User: How can a small protein grip a site that combines the polar backbone of an exposed strand with a partly hydrophobic helix face and charged loops? The target is an SCP domain-containing protein from Corynebacterium, and the binder is a 64-residue minibinder.

Target: MTAGAIAATAVIAFLPQAALAHDCEDEHVAEIVRLTNEKREEQGLAHVDCDDELVRGSQEWAEHMREVHDLEHGDGAFSENIAWYGGEAQPDELVDGWMKSAAHRGNMLDSEASAMGVGWSHSEEDGTYVVQRFS

Starting binder: KKIRIRERYEDEDDDDVVPQTGILVLVDDDDNELKIEFRFTPAQVAKLKKEKKERRAAKGGKKR

Co-folded model of the target and the binder:
């Protein structure tokens, strides 16, 4: 077996990720995931895993809704809860609000869901737009 | 702060319909609105329709 010469093209990707820094370690994402799994535990359900791809898509959608000032669902193979609040919403208030609705609660407590993502976009002028996705 | 439902949309009045999307408006103690919307997948809609029929059958004491 001869040693093959592989031409390696070094791609230097020192791109700052500040615009896409929202991932599963983001404080709002992590807290909403924790609160969602707390509600699932109360019903004897397995936890959902935070999925970085779902988070990325959810964050992009939350930012889109805030830019256009409109609450609208995204497209994709996921269920979705979204919200708008005129001030700065807290994760626990938001999760509790969703839980007061049978349909939103149904998405959070779906026994077939195994992953979730969260988007969170806020400004003092526009309020808070939140996306919660499950697959 | 307390959030209570101010029901605005009642697509649940139709027993044979499980909507794929819907909206609900909640208010806090200061009358600020929290608007929430949901979207199911088509598979969830089908599952929920089946569960709704089974729940009604169980309450009627009849299993089909």
């Amino acid at each position: 077996m001869t040693a093959g010469a592989i031409a390696a093209t070094a791609v230097i990707a020192f791109l700052p990720q500040a615009a896409l820094a929202h991932d599963c370690e983001d404080e709002h994402v992590a807290e909403i995931v924790r609160l969602t799994n707390e509600k699932r535990e109360e019903q004897g359900l397995a936890h959902v895993d935070c999925d970085d791809e779902l988070v990325r898509g959810s964050q992009e959608w939350a930012e889109h809704m805030r830019e256009v000032h409109d609450l609208e669902h995204g497209d994709g193979a996921f269920s979705e809860n979204i919200a708008w609040y005129g001030g700065e919403a807290q994760p626990d208030e938001l999760v509790d609000g969703w839980m007061k609705s049978a349909a939103h609660r149904g998405n959070m407590l779906d026994s077939e869901a195994s992953a979730m993502g969260v988007g969170w976009s806020h400004s003092e002028e526009d309020g808070t737009y939140v996306v919660q996705r499950f697959s | 702060k307390k959030i209570r439902i101010r029901e605005r949309y009642e697509d649940e009045d139709d027993d044979d319909v499980v909507p794929q999307t819907g909206i609900l408006v909640l208010v806090d103690d200061d009358d600020n609105e929290l608007k929430i919307e949901f979207r199911f997948t088509p598979a969830q809609v089908a599952k929920l329709k089946k569960e709704k029929k089974e729940r009604r059958a169980a309450k009627g004491g009849k299993k089909r």

Advisor: It has to replace the hydrogen bonds that the site makes with water while fitting side chains against the surrounding surface. All structures and effects on binding here are computed, reflecting a model's assessment of the interface rather than measurements. Each trial starts from the current lead, and its substitutions carry forward only if it ranks higher.

User: What does Arg39Val do?

Advisor: Binder Arg39, in the third strand, lies against target His73 and hydrogen-bonds to the backbone of target Gly74, Gly76 and Phe78. The modelled interface deteriorates with valine, and the binder cannot be placed reliably. A short, branched side chain may cover this loop poorly.

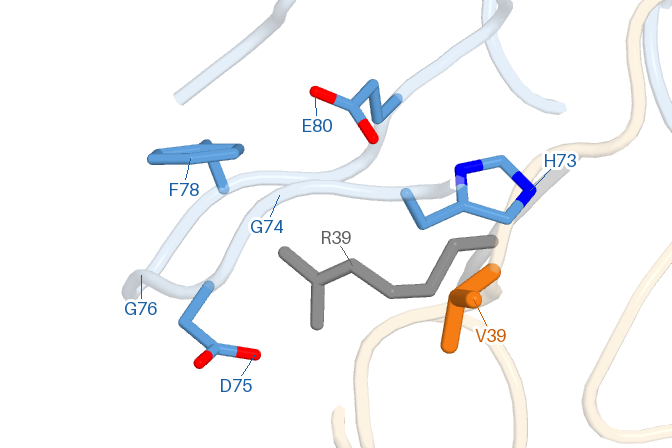
Arg39Val beside target His73, Gly76 and Phe78, with the old side chain gray, the new one orange and target residues blue. Here and below, any dashes link polar atoms that lie close in one sampled model; the discussion ignores those that don't recur across predictions.

User: And Lys35Gln?

Advisor: Binder Lys35 pairs its backbone with target Trp84 and rests against that residue. The prediction is essentially unchanged. Glutamine keeps both contacts, so the charge seems dispensable.

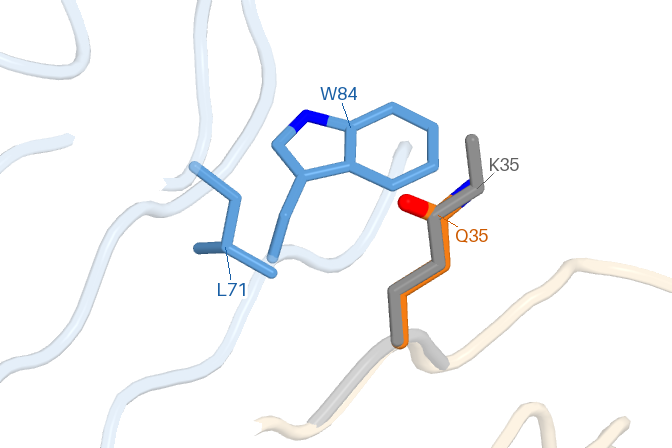
Lys35Gln near target Leu71 and Trp84.

User: What about Glu12Arg?

Advisor: Glu12 sits in a binder loop with no steady target contact. The substitution is predicted to stabilize the complex and joins the current lead. Arginine finds no lasting partner either, so contacts do not explain the gain.

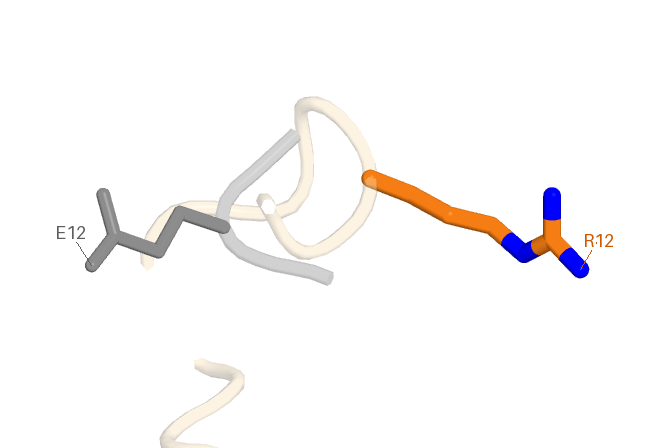
Glu12Arg, with no target residue close enough to draw.

User: How does Phe38Leu fare?

Advisor: Binder Phe38 packs against the target helix at Ala103 and His104, while its backbone hydrogen-bonds to target His73 and His104. The modelled interface deteriorates sharply. No dependable bound arrangement emerges, suggesting that leucine cannot fill the space of the flat ring.

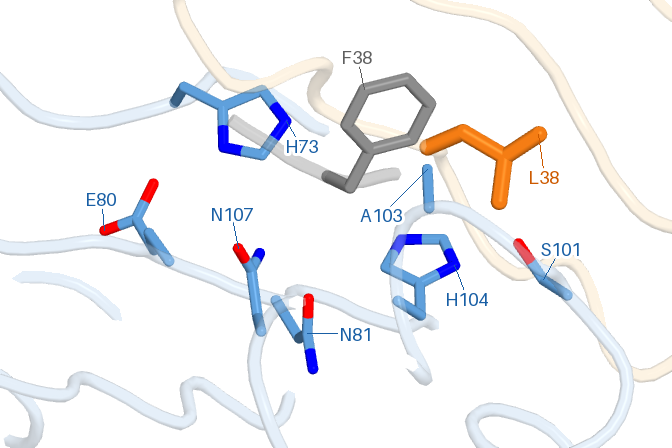
Phe38Leu among target His73, Ala103, His104 and Asn107.

User: What happens with Glu37Tyr?

Advisor: Binder Glu37 touches target Leu71, His73 and Ile82, and its backbone bonds to target Ile82 and His104. Predicted binding stays about level. Tyrosine makes the same contacts, apparently gaining nothing from its ring.

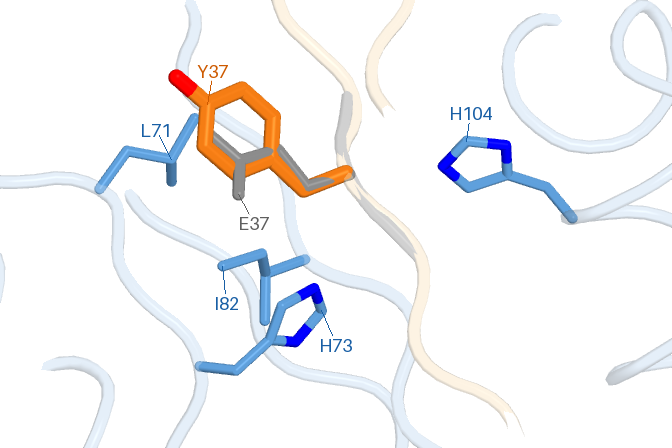
Glu37Tyr beside target Leu71, His73 and Ile82.

User: And Asn32Val + Phe38Glu?

Advisor: Binder Asn32 leans on target Tyr85, and binder Phe38 on target Ala103 and His104. This pair is predicted to destabilize the complex greatly, leaving the binder's position uncertain. Burying a carboxylate in place of the ring is a plausible cause, though neither substitution is tested alone.

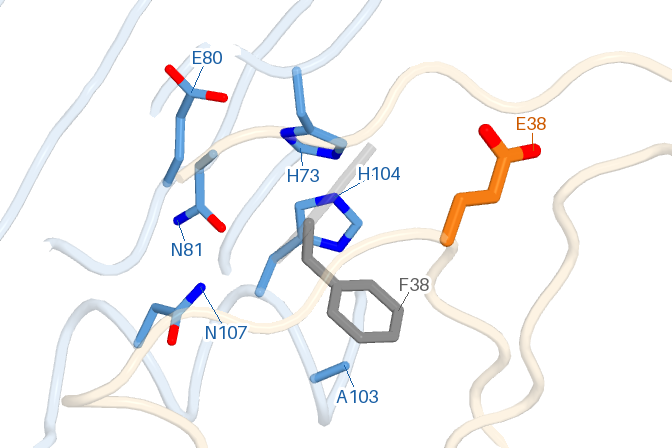
Phe38Glu near target Glu80, Ala103 and His104.

User: What does Glu37Ser do?

Advisor: The binder's glutamate still lies across target Leu71, His73 and Ile82. With serine the modelled interface improves greatly, and this becomes the current lead. Serine keeps the backbone bonds, gives up target Leu71 and gains a hydrogen bond to target His73. Its short hydroxyl probably suits a partner so close to the strand better than glutamate or tyrosine does.

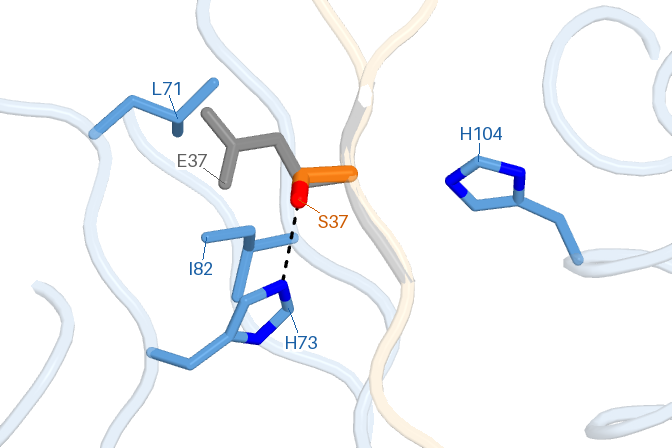
Glu37Ser beside target Leu71, His73 and Ile82.

User: How about Asp28Val + Ser37Leu?

Advisor: Binder Asp28, in the second strand, hydrogen-bonds to target Tyr85, as binder Ser37 does to target His73. A large deterioration of the modelled interface follows, with no trustworthy placement of the binder. Neither new side chain can hydrogen-bond, so either loss could contribute.

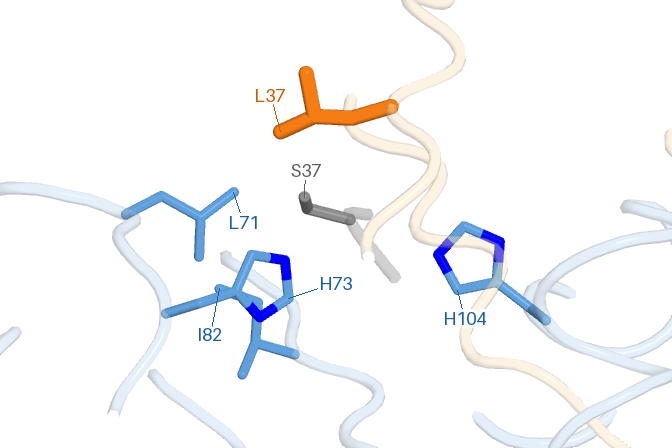
Ser37Leu near target Leu71, His73 and Ile82.

User: And Ile3Phe + Lys47Arg?

Advisor: Binder Ile3 contacts target Glu93 and Lys100, while Lys47, in the binder's helix, only grazes target Glu112. Together the substitutions are predicted to stabilize the complex, and both carry forward. Phenylalanine meets target Tyr85, and arginine forms a salt bridge with target Asp110 while resting on target Glu112. Binder Lys1 also gains contacts with target Tyr85 and Glu93. Aromatic packing, charge pairing or both may be responsible.

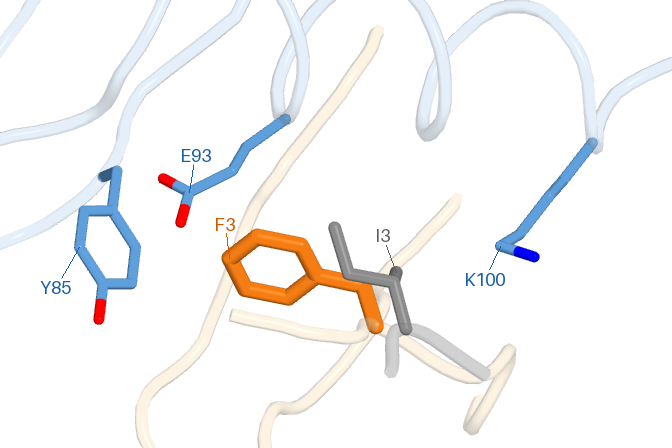
Ile3Phe among target Tyr85, Glu93 and Lys100.

User: What comes of Leu26His + Ser37Gln?

Advisor: Binder Leu26, in the second strand, covers Gly97 of the target helix, and binder Ser37 bonds to target His73. The modelled interface deteriorates. Histidine adds a hydrogen bond to the backbone of target Gly97, while glutamine reaches target Leu71 but loses serine's bond to His73. That loss may be the cost, although the histidine could share the blame.

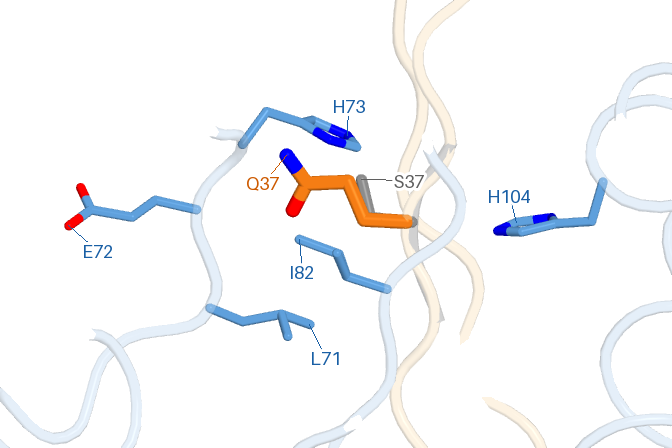
Ser37Gln beside target Leu71, His73 and Ile82.

User: What about Arg39His?

Advisor: Binder Arg39 bonds into the target loop beyond His73, and its backbone bonds to target Glu80 and Asn107. The modelled interface holds steady, so arginine stays. Histidine loses the loop hydrogen bonds but keeps its own backbone bonds and the packing against target His73. Those may matter more, and valine perhaps cannot support them.

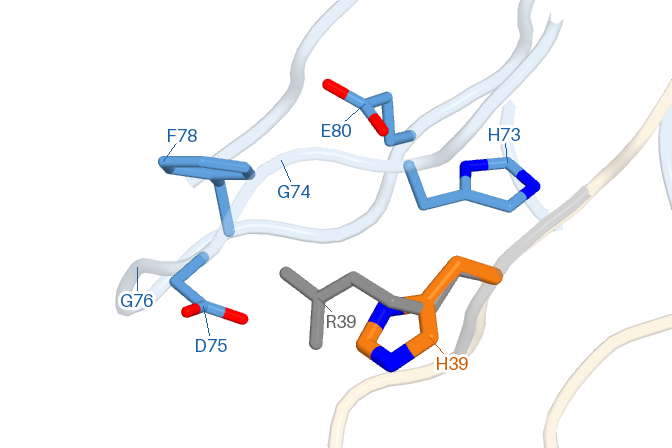
Arg39His near target His73, Gly76, Phe78 and Glu80.

User: And Asp28Ala + Phe40Met?

Advisor: Binder Asp28 bonds to target Tyr85, and Phe40, in a binder loop, covers target Ala103 and Asn107. The combination is predicted to destabilize the complex. Alanine has no persistent contact, and methionine retains only target Ala103. Either the missing hydrogen bond or the reduced packing could account for it.

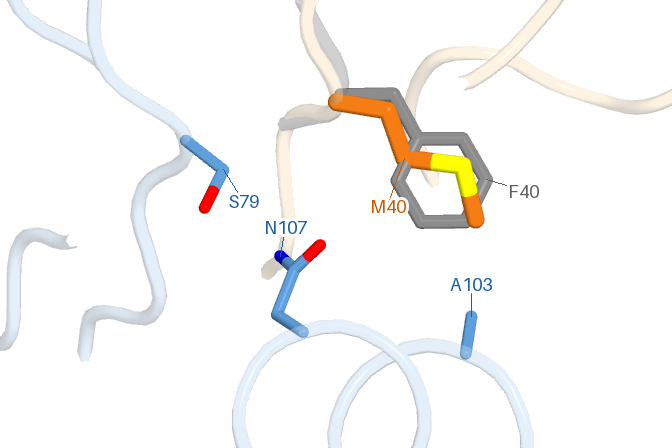
Phe40Met beside target Ser79, Ala103 and Asn107.

User: How does Ile36Met fare?

Advisor: Binder Ile36 points from the third strand toward target Ala83, Trp98 and His104. The modelled interface improves, and methionine enters the current lead. It keeps target Ala83 and Trp98, trading His104 for Leu94 and Gly97. Elsewhere, binder Arg8 gains target Lys100 and Ser101, binder Leu24 gains target His104, and binder Asn32 leaves target Tyr85. The longer, flexible chain probably fits better between the target's strand and helix.

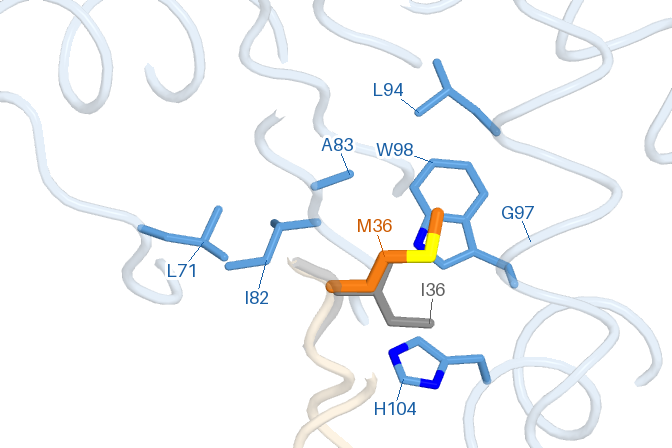
Ile36Met among target Ala83, Leu94, Gly97 and Trp98.

User: What does Met36Ile + Arg47Lys do?

Advisor: Binder Met36 occupies that hydrophobic groove, and binder Arg47 pairs with target Asp110. Restoring the earlier residues is predicted to destabilize the complex. Isoleucine loses target Leu94 and Gly97, the accompanying contact shifts reverse, and lysine forms its salt bridge with target Glu112. This fits methionine's advantage but leaves arginine's contribution unresolved.

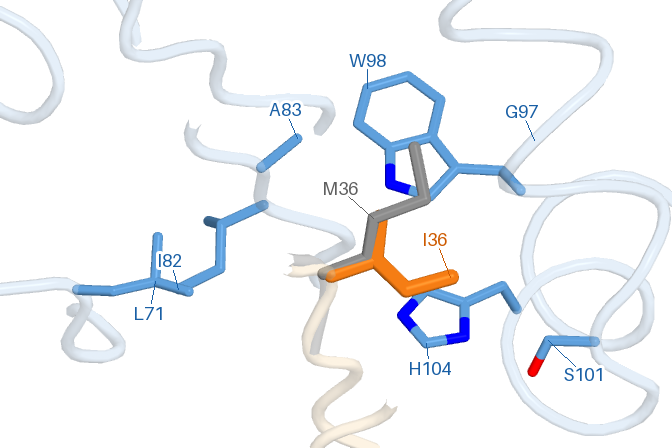
Met36Ile near target Ala83, Trp98 and His104.

User: And Leu26Met + Arg39Lys?

Advisor: Binder Leu26 now touches target Gly97 and Lys100, while binder Arg39 bonds to the backbone of target Gly76 and Phe78. Here the modelled interface deteriorates. Methionine keeps leucine's partners, and lysine shifts its loop bond to target Gly74. Some packing by binder Arg8, Leu24 and Met36 is lost or rearranged, hinting at a poorer fit that cannot be assigned to either substitution.

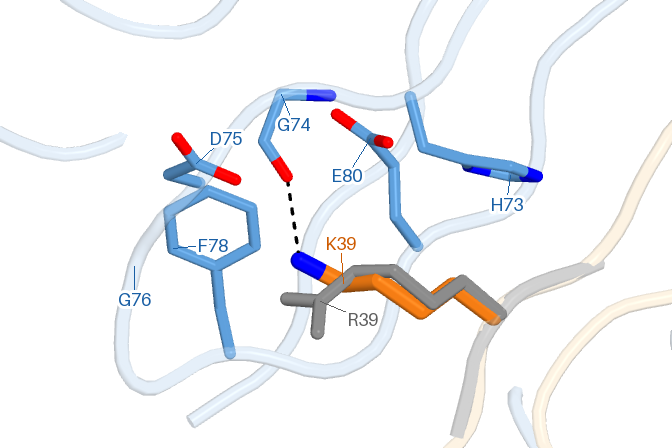
Arg39Lys beside target His73, Gly74, Phe78 and Glu80.

User: What happens with Lys1Arg?

Advisor: Binder Lys1 touches target Tyr85, bonds to the backbone of target Glu88 and forms a salt bridge with target Glu93. Predicted stability is about the same, so lysine remains. Arginine keeps these interactions and adds a hydrogen bond to target Tyr85, while binder Arg8 and Leu24 lose contacts. Either positive side chain seems adequate.

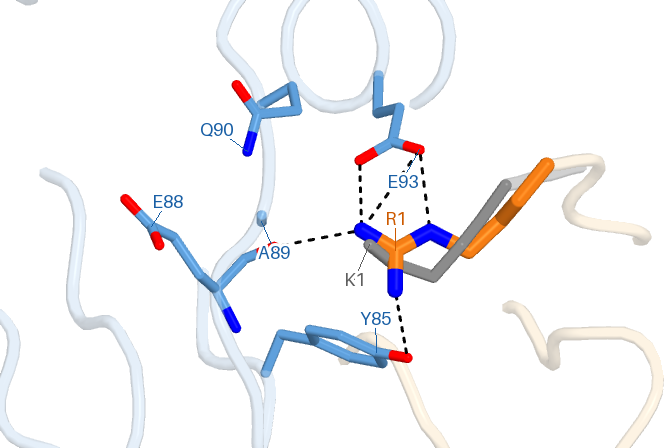
Lys1Arg near target Tyr85, Glu88 and Glu93.

User: How about Leu26Val?

Advisor: Binder Leu26 lies against target Gly97 and Lys100. Valine is predicted to destabilize the complex severely. It makes no steady target contact, and binder Lys1, Phe3 and Arg8 lose interactions, though some new packing appears elsewhere. Because glycine offers no side chain, the binder probably has to supply the reach, and valine falls short.

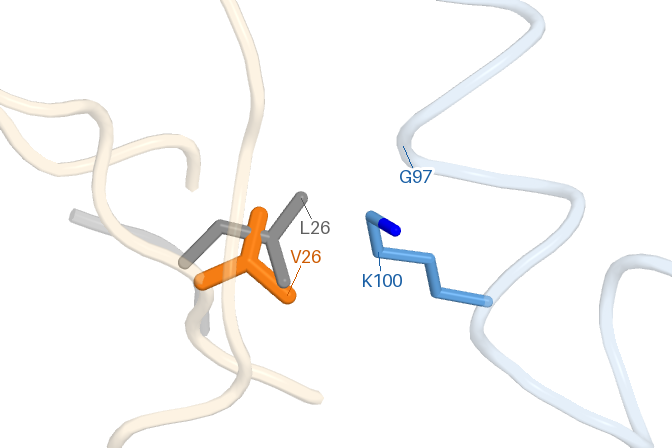
Leu26Val beside target Gly97 and Lys100.

User: Which design ranks highest overall?

Advisor: The one carrying Ile3Phe + Glu12Arg + Ile36Met + Glu37Ser + Lys47Arg. Its interface is confidently predicted and ranks far above the starting one.

Its sequence: KKFRIRERYEDRDDDDVVPQTGILVLVDDDDNELKMSFRFTPAQVARLKKEKKERRAAKGGKKR

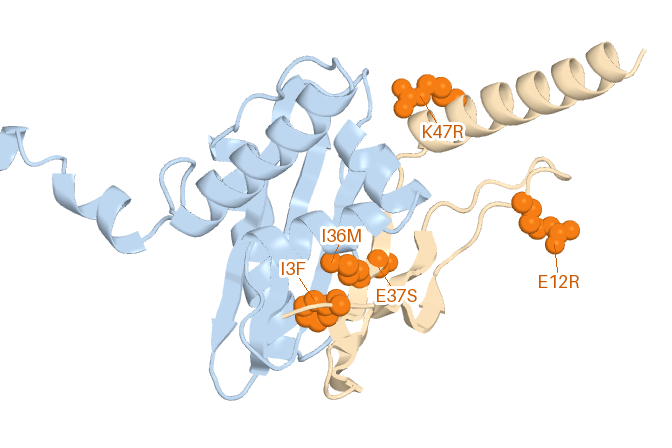
The whole final complex, with the target pale blue, the binder pale orange and side chains that differ from the start as orange spheres.

User: What does this target want from a binder?

Advisor: The predictions favor a strand, binder positions 35 to 39, whose backbone pairs with target Trp84, Ile82 and Glu80. Along it they prefer a long, flexible hydrophobic side chain at 36, a small hydroxyl at 37 for target His73, and an aromatic ring at 38 against target Ala103 and His104. Arginine or histidine serves at binder position 39, and binder position 26 needs leucine's reach toward target Gly97.

Around that core, binder position 1 accepts lysine or arginine beside target Glu93. Binder Phe3, Asp28, Phe40 and Arg47 have support only from paired substitutions, and binder Arg12 is favored for no evident contact reason. The predictions argue against valine at binder positions 26 and 39, against removing the ring at 38 and, less cleanly for side chains tried only in pairs, against replacing the serine at 37 with anything bulkier.